# Reading a nanobody's interface with a Porphyromonas protein-tyrosine-phosphatase

The starting design was a 124-residue nanobody that set its CDR2 and CDR3 loops against a largely helical face of a Porphyromonas protein-tyrosine-phosphatase.

Target sequence: MWWTRNRTVDIIAAGWLEGMTDIHCHLVPAVDDGSRSLDETRQLIETMHSIGIQRIITTPHIYRRYPHNDSNTLQQEVERLLPDLSDLGVPLTLGAEYMMDEGFEAQLSKPLLTLGSSKFLLVETSFIGAPLDLYRLIQLVISAGAIPMLAHPERYLYMSDGAYSRLRGAGCAFQLNLFSLTGMYGEQVQKRAQQLLERGFYDFVGTDTHRIDFFRKTISSAKTYARYEEPIRALMSNNQTLVATRE

Starting nanobody: QVQLQESGGGLVQAGGSLRLSCTTSGRTSGTYIYSWFRQAPGEEREFVGAINWRFGFTYYADSVKGRFTISRDNAKNTFYLQMNSLKTEDTAVYYCAARGSILGLSNPEYVDYWGQGTQVTVSS

Predicted complex (target, then binder):
Amino acid sequence: MWWTRNRTVDIIAAGWLEGMTDIHCHLVPAVDDGSRSLDETRQLIETMHSIGIQRIITTPHIYRRYPHNDSNTLQQEVERLLPDLSDLGVPLTLGAEYMMDEGFEAQLSKPLLTLGSSKFLLVETSFIGAPLDLYRLIQLVISAGAIPMLAHPERYLYMSDGAYSRLRGAGCAFQLNLFSLTGMYGEQVQKRAQQLLERGFYDFVGTDTHRIDFFRKTISSAKTYARYEEPIRALMSNNQTLVATRE
Amino acid sequence: QVQLQESGGGLVQAGGSLRLSCTTSGRTSGTYIYSWFRQAPGEEREFVGAINWRFGFTYYADSVKGRFTISRDNAKNTFYLQMNSLKTEDTAVYYCAARGSILGLSNPEYVDYWGQGTQVTVSS
Repeated sequence: MWWTRNRTVDIIAAGWLEGMTDIHCHLVPAVDDGSRSLDETRQLIETMHSIGIQRIITTPHIYRRYPHNDSNTLQQEVERLLPDLSDLGVPLTLGAEYMMDEGFEAQLSKPLLTLGSSKFLLVETSFIGAPLDLYRLIQLVISAGAIPMLAHPERYLYMSDGAYSRLRGAGCAFQLNLFSLTGMYGEQVQKRAQQLLERGFYDFVGTDTHRIDFFRKTISSAKTYARYEEPIRALMSNNQTLVATRE
Repeated sequence: QVQLQESGGGLVQAGGSLRLSCTTSGRTSGTYIYSWFRQAPGEEREFVGAINWRFGFTYYADSVKGRFTISRDNAKNTFYLQMNSLKTEDTAVYYCAARGSILGLSNPEYVDYWGQGTQVTVSS
């Protein structure tokens, strides 16, 4: 019935995140606008684990705003961090969220921080506007041997349906920000996430977790349509393909 | 505009194996989820599993996990259902299906195109 199609549920209380590999978050302390300290990183991981997240790919920004972040520097930071996280029982590996800014092309000539053991490279563009050469940059990712994954396409309110279709046709995967569906980034972003999900445009899902106080608020009132459980669990199962099984 | 043709059905003893094929043709633009459903007499169509054609992700109903495997052959525009360790309760008409959305993956009302079905009979 139509009214039962729009019943809402608290997705945390309903256990939707049980067993999740999160693939988009900012847990490396003091390198970007995410976690500011080891203590905050530990609290974030503990909180993520408490709601069912079992494995993390952390994705700090590689973006001109954070000029010290490149693949080598971030790898060194994570190597220093991991011993202080080992008691938490949540495996953590390093990817990155690459802004497709003026410095992006140069970053593609360095070792790439792909997600897990996969070829997927998480990329983003400005929330204000796409670069004029967006599709050329997507082709450069492919030429570098990676598969572009566009972070939170629902947050780029300037993108047309034609732009989304063209990006997907070029081989770009789409990563849903889960909490866009619960309204955390406003009604316009929420409606777009719903439309893209219902059209089957998403391939993966992440949390885009940054700060502990914001994250606690986010999960305390996380409601969306109950009928989205099946597609969200399908996206979460796709996340598992990014991590290597034990060999 | 998508046309779907099943093949490979038949009679098999319990514990045996069978592989179904579904050949796709026609205009496949925007149709990325290919599925298997099954229907026993007097029952509703039941989701068996699906494959995402873009990146090869697979999904399975709990009743068949570990026994059934879905795969694809892009060169032949064909996807397969490999059924192992068959049980008498797997007896049904098996349909391949196609859709553009993962919304309601297990719900036959979200299917855009159906095949004609192929009978699988598992004898004890």

Numbering runs sequentially along each chain, with no antibody scheme. In CDR2, Arg54 formed a salt bridge with target Asp203, while Phe55, Phe57 and Tyr59 laid their rings on the neighbouring surface. CDR3 sat around target Glu198, Tyr228 and Pro231. Nothing was measured: the structures were predicted, and each effect reflects a model's scoring of the interface.

## The rim and the CDR2 patch

The first candidate was Tyr32Phe + Tyr110Phe. Tyr32 had grazed target Arg168, and Tyr110 had hydrogen-bonded to target Arg5. It ranked about level with the start, which remained the baseline. Phe32 brushed target Arg168 and Gly200, while Phe110 had no lasting contact, suggesting that neither hydroxyl mattered much.

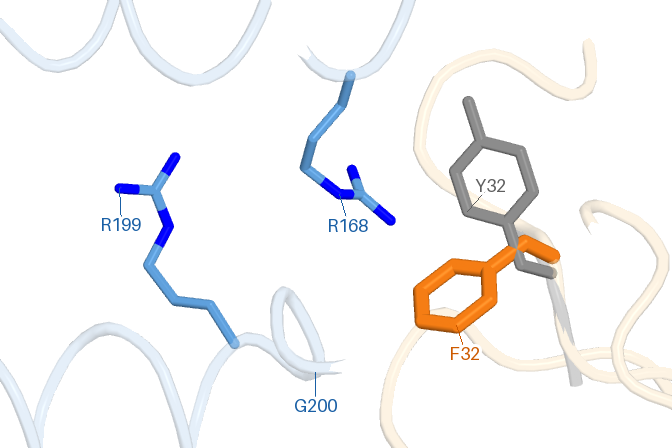
Tyr32Phe, with the old side chain in gray, the new one in orange, and target Arg168, Arg199 and Gly200 in blue. In every panel, a dashed line is a polar contact in that particular model; the text follows the consensus of the predictions, so the two can differ.

Phe55Val + Ser106Phe replaced a ring lying against target Phe120, Ala173 and Asp203, and a serine hydrogen-bonded to target Glu230. Predicted affinity fell sharply. No reliable pose emerged, so the cause was uncertain, though valine may have been too short to fill the ring's place.

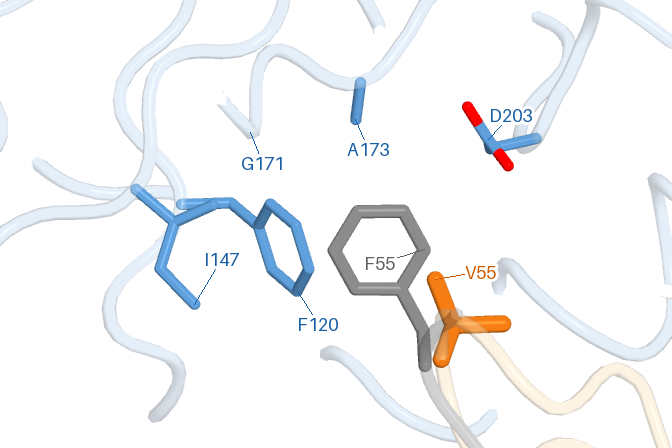
Phe55Val, overlaid on the baseline pose, beside target Phe120, Ile147 and Ala173.

Arg54Tyr + Phe55Asn changed the same ring along with Arg54, which, besides its salt bridge, had hydrogen-bonded to the target backbone at Arg168 and Cys172. This candidate was far inferior by the score. It could not be placed with confidence, plausibly because a charge pair and nonpolar packing were removed together.

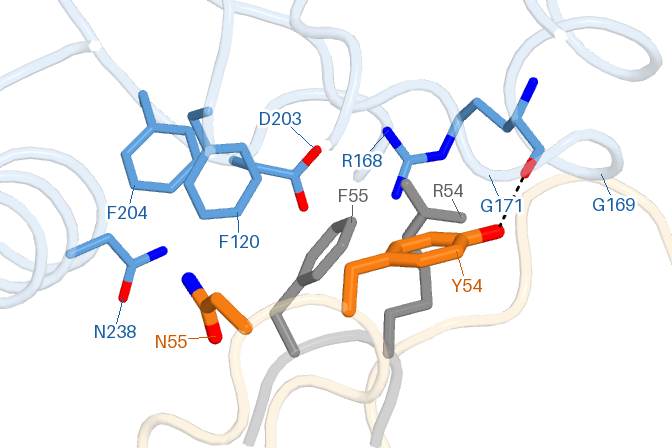
Arg54Tyr + Phe55Asn near target Phe120, Arg168 and Asp203.

In Phe55Thr + Ile102Trp, the ring facing target Phe120 changed alongside a CDR3 isoleucine that had rested on target Pro231 and Leu235. The pair ranked much worse, and its binding mode was unresolved. Lost aromatic surface, added bulk in CDR3, or both could have been responsible.

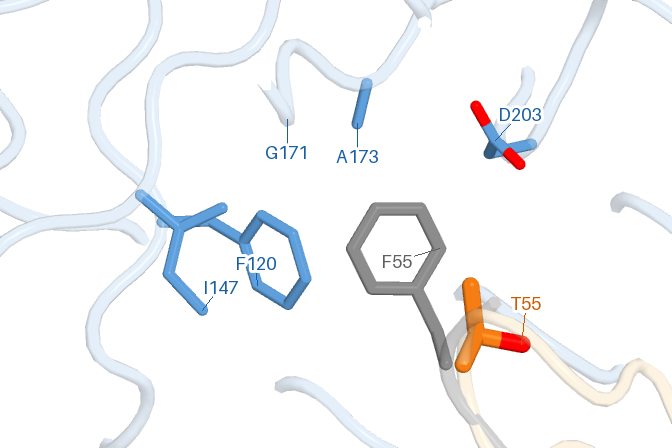
Phe55Thr, overlaid on the baseline pose, with target Phe120, Ala173 and Asp203.

## CDR3 on the helices, and binder positions 57 and 59

Arg99Ser + Leu103Ile altered an arginine with no persistent target contact and a leucine touching target Glu198, Tyr228 and Pro231. Predicted affinity rose, and this became the baseline. Ile103 kept those partners and added target Leu197, while Ser99 remained unengaged. The extra nonpolar packing may have helped, but so might an indirect effect of removing the arginine.

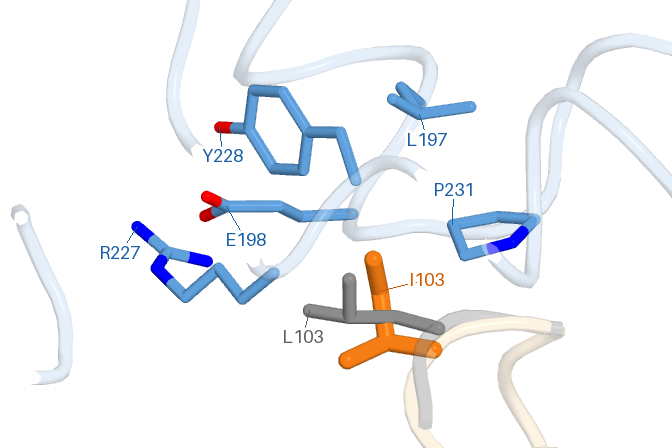
Leu103Ile among target Leu197, Glu198, Tyr228 and Pro231.

Next came Phe57Tyr + Ile102Lys. Phe57 had nestled against target Phe204, Asn238 and Thr241, and Ile102 now lay on target Pro231 and Ala234. The result was expected to be a much weaker binder. Without a dependable pose, the cost of burying either a hydroxyl or a charge was only a possible explanation.

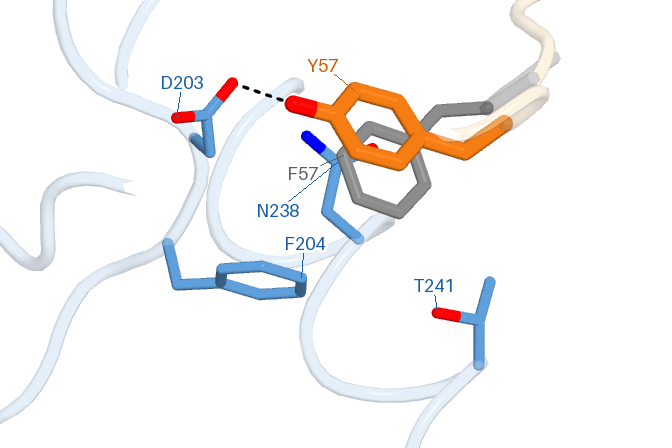
Phe57Tyr beside target Phe204, Asn238 and Thr241.

Phe57Lys + Ile103Leu exchanged the ring on target Phe204 and reverted the isoleucine that had reached target Leu197. It ranked far below the baseline, with no trustworthy placement. Leu103 had sat comfortably in the starting design, so a lysine facing the target's aromatic ring was the likelier problem.

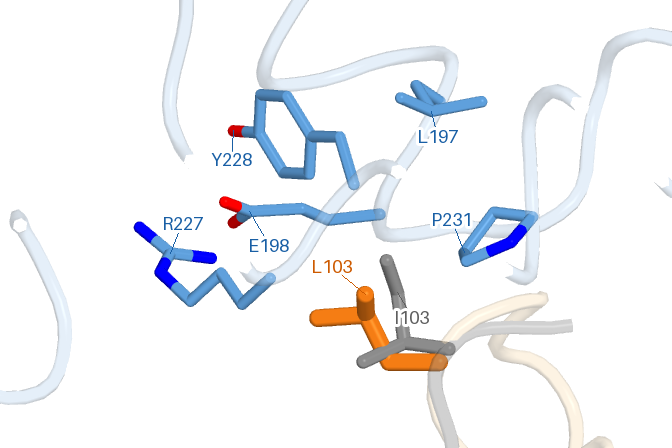
Ile103Leu with target Leu197, Tyr228 and Pro231.

Phe57Ile + Ile102Ser put smaller side chains where the binder had touched target Phe204 and Pro231, respectively. Predicted affinity dropped steeply, and the model found no convincing arrangement. Isoleucine may have been a poor substitute for a flat ring, although this pair could not separate the two effects.

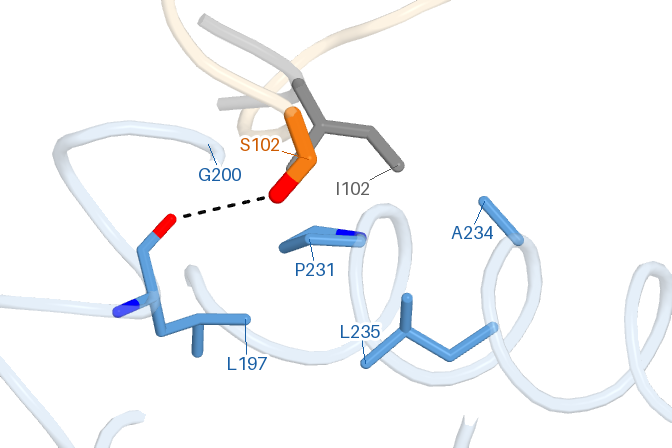
Ile102Ser near target Leu197, Pro231 and Ala234.

Ile102Leu + Ile103Leu shifted the branching of adjacent side chains, the first on target Pro231 and Ala234, the second on target Leu197, Glu198, Tyr228 and Pro231. The candidate was superior by the score and became the baseline, retaining Ser99. Leu102 added target Leu235, whereas Leu103 gave up target Leu197. The pair perhaps fitted the helices more closely, and the earlier Leu197 packing appeared dispensable.

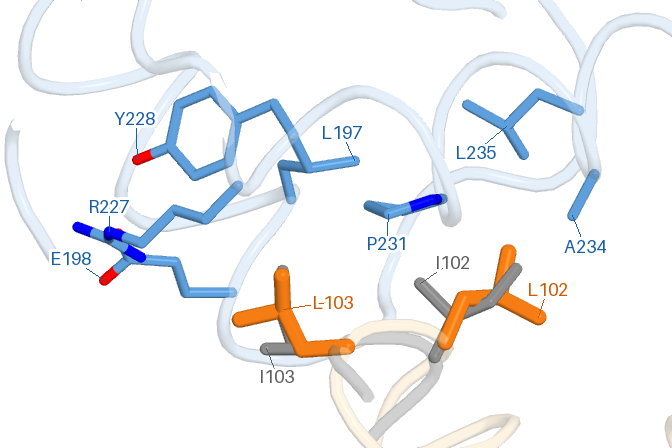
Ile102Leu + Ile103Leu against target Glu198, Tyr228, Pro231 and Leu235.

Tyr59His + Leu103Tyr followed. Tyr59 had leaned on target Ala234 and Asn238 and hydrogen-bonded to the latter, while Leu103 had touched target Glu198, Tyr228 and Pro231. A large fall in predicted affinity resulted. His59 kept only Ala234, and Tyr103 lay against target Arg227 and Tyr228. Binder Leu102 and Leu105 also lost their packing on target Pro231 and Glu230, respectively. Histidine was probably too short to reach Asn238, and the bulky tyrosine may have displaced CDR3.

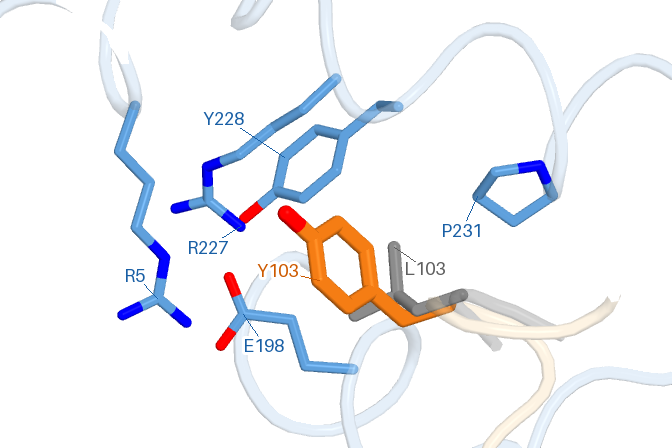
Leu103Tyr near target Glu198, Arg227, Tyr228 and Pro231.

Arg54Tyr + Phe57Val substituted the residues facing target Asp203 and Phe204. The score judged it far inferior, and its position on the target was uncertain. Tyrosine could not supply a salt bridge and valine offered less packing surface, so either might have accounted for the loss.

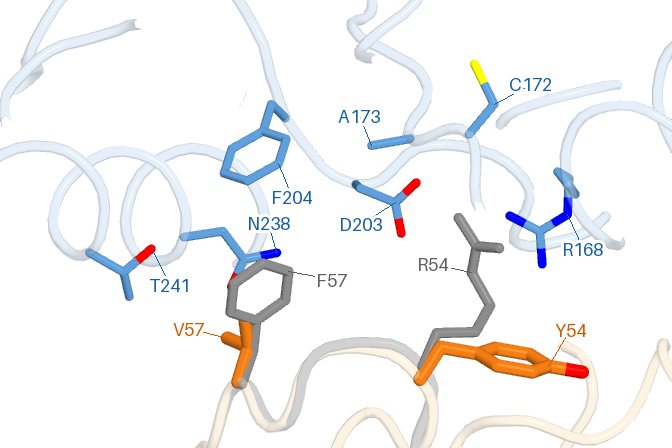
Arg54Tyr + Phe57Val, overlaid on the baseline pose, with target Arg168, Asp203 and Phe204.

Phe57Tyr + Gly100Arg added a hydroxyl to the ring on target Phe204, Asn238 and Thr241, and a long side chain to a glycine that had skimmed target Arg199 and Gly200. It ranked much worse. Tyr57 lost Thr241, and binder Tyr59 stopped packing against Asn238, although Arg100 made a backbone-to-backbone hydrogen bond with Gly200. The hydroxyl may have disturbed a close CDR2 fit, consistent with the earlier Tyr57 candidate, but the arginine could also have contributed.

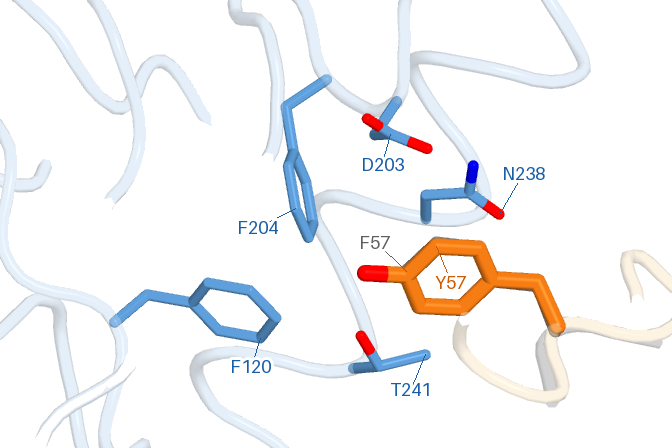
Phe57Tyr with target Phe120, Phe204, Asn238 and Thr241.

## CDR1 and its neighbouring loops

Thr31Asp + Phe55Val changed a threonine resting on target Arg168 and the ring beside target Phe120. Much weaker binding was expected. No firm pose showed whether Asp31 could pair with Arg168, and since every candidate lacking Phe55 had fared similarly, suspicion fell on the missing ring.

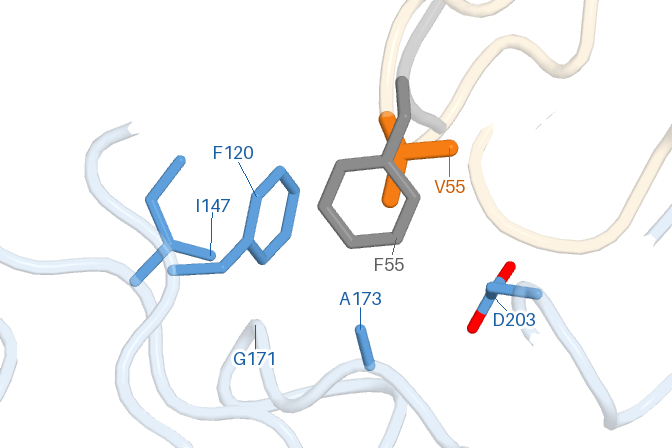
Phe55Val near target Phe120, Ile147 and Ala173.

Thr31Ile + Leu102Ser replaced that same threonine on target Arg168 and the leucine covering target Pro231, Ala234 and Leu235. It ranked better and became the baseline. Ile31 had no stable target contact. Ser102 still touched Pro231, hydrogen-bonded to the backbone of target Leu197, and made a backbone-to-backbone bond with target Glu198. Binder Tyr32 settled onto target Gly200, and Leu103 traded target Pro231 for Arg227. Target Glu230 lost its packing with Leu105 and its bond to the Ser106 backbone. A small polar residue may have let CDR3 reseat on the target backbone, though a contribution from Ile31 could not be excluded.

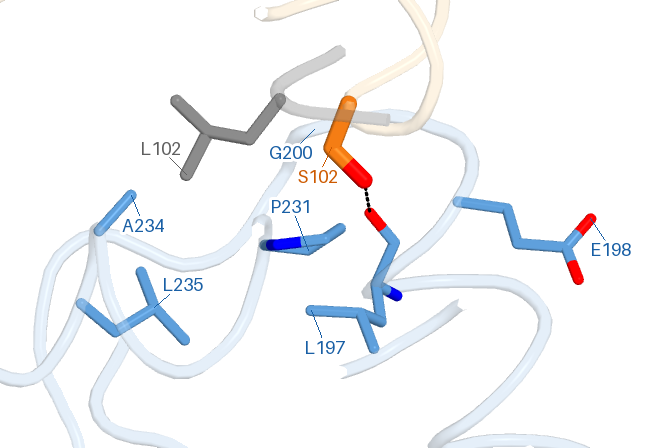
Leu102Ser beside target Leu197, Glu198 and Pro231.

## The whole interface

That candidate was the best overall, differing from the start by Thr31Ile + Arg99Ser + Ile102Ser. It ranked far better than the starting design, and its interface was confidently predicted.

Final nanobody: QVQLQESGGGLVQAGGSLRLSCTTSGRTSGIYIYSWFRQAPGEEREFVGAINWRFGFTYYADSVKGRFTISRDNAKNTFYLQMNSLKTEDTAVYYCAASGSSLGLSNPEYVDYWGQGTQVTVSS

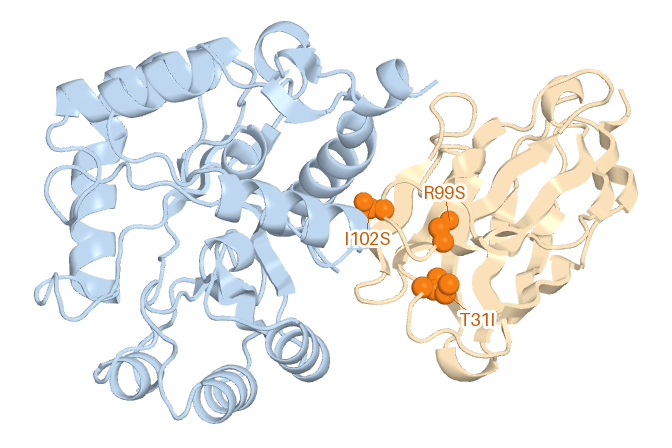
The final complex, with the target in pale blue, the binder in pale orange, and side chains that differ from the start as orange spheres.

The predictions favored an intact CDR2: Arg54 for target Asp203 and the nearby backbone, Phe55 against target Phe120 and Ala173, Phe57 against target Phe204, and Tyr59 bonding to target Asn238. Every candidate that altered one of these ranked far worse, although each carried a second substitution. They argued against removing the charge at binder position 54, shortening 59, or putting smaller or more polar residues at 55 and 57, even tyrosine at 57.

CDR3 allowed more freedom. The predictions favored leucine or isoleucine at binder position 103, against target Glu198 and Tyr228. Position 102 accommodated either aliphatic packing or, in the best design, a serine bonded to the target backbone. Bulky or positively charged replacements at 100, 102 and 103 appeared only in poorly ranked candidates, always alongside a CDR2 change, so the case for avoiding them was more tentative.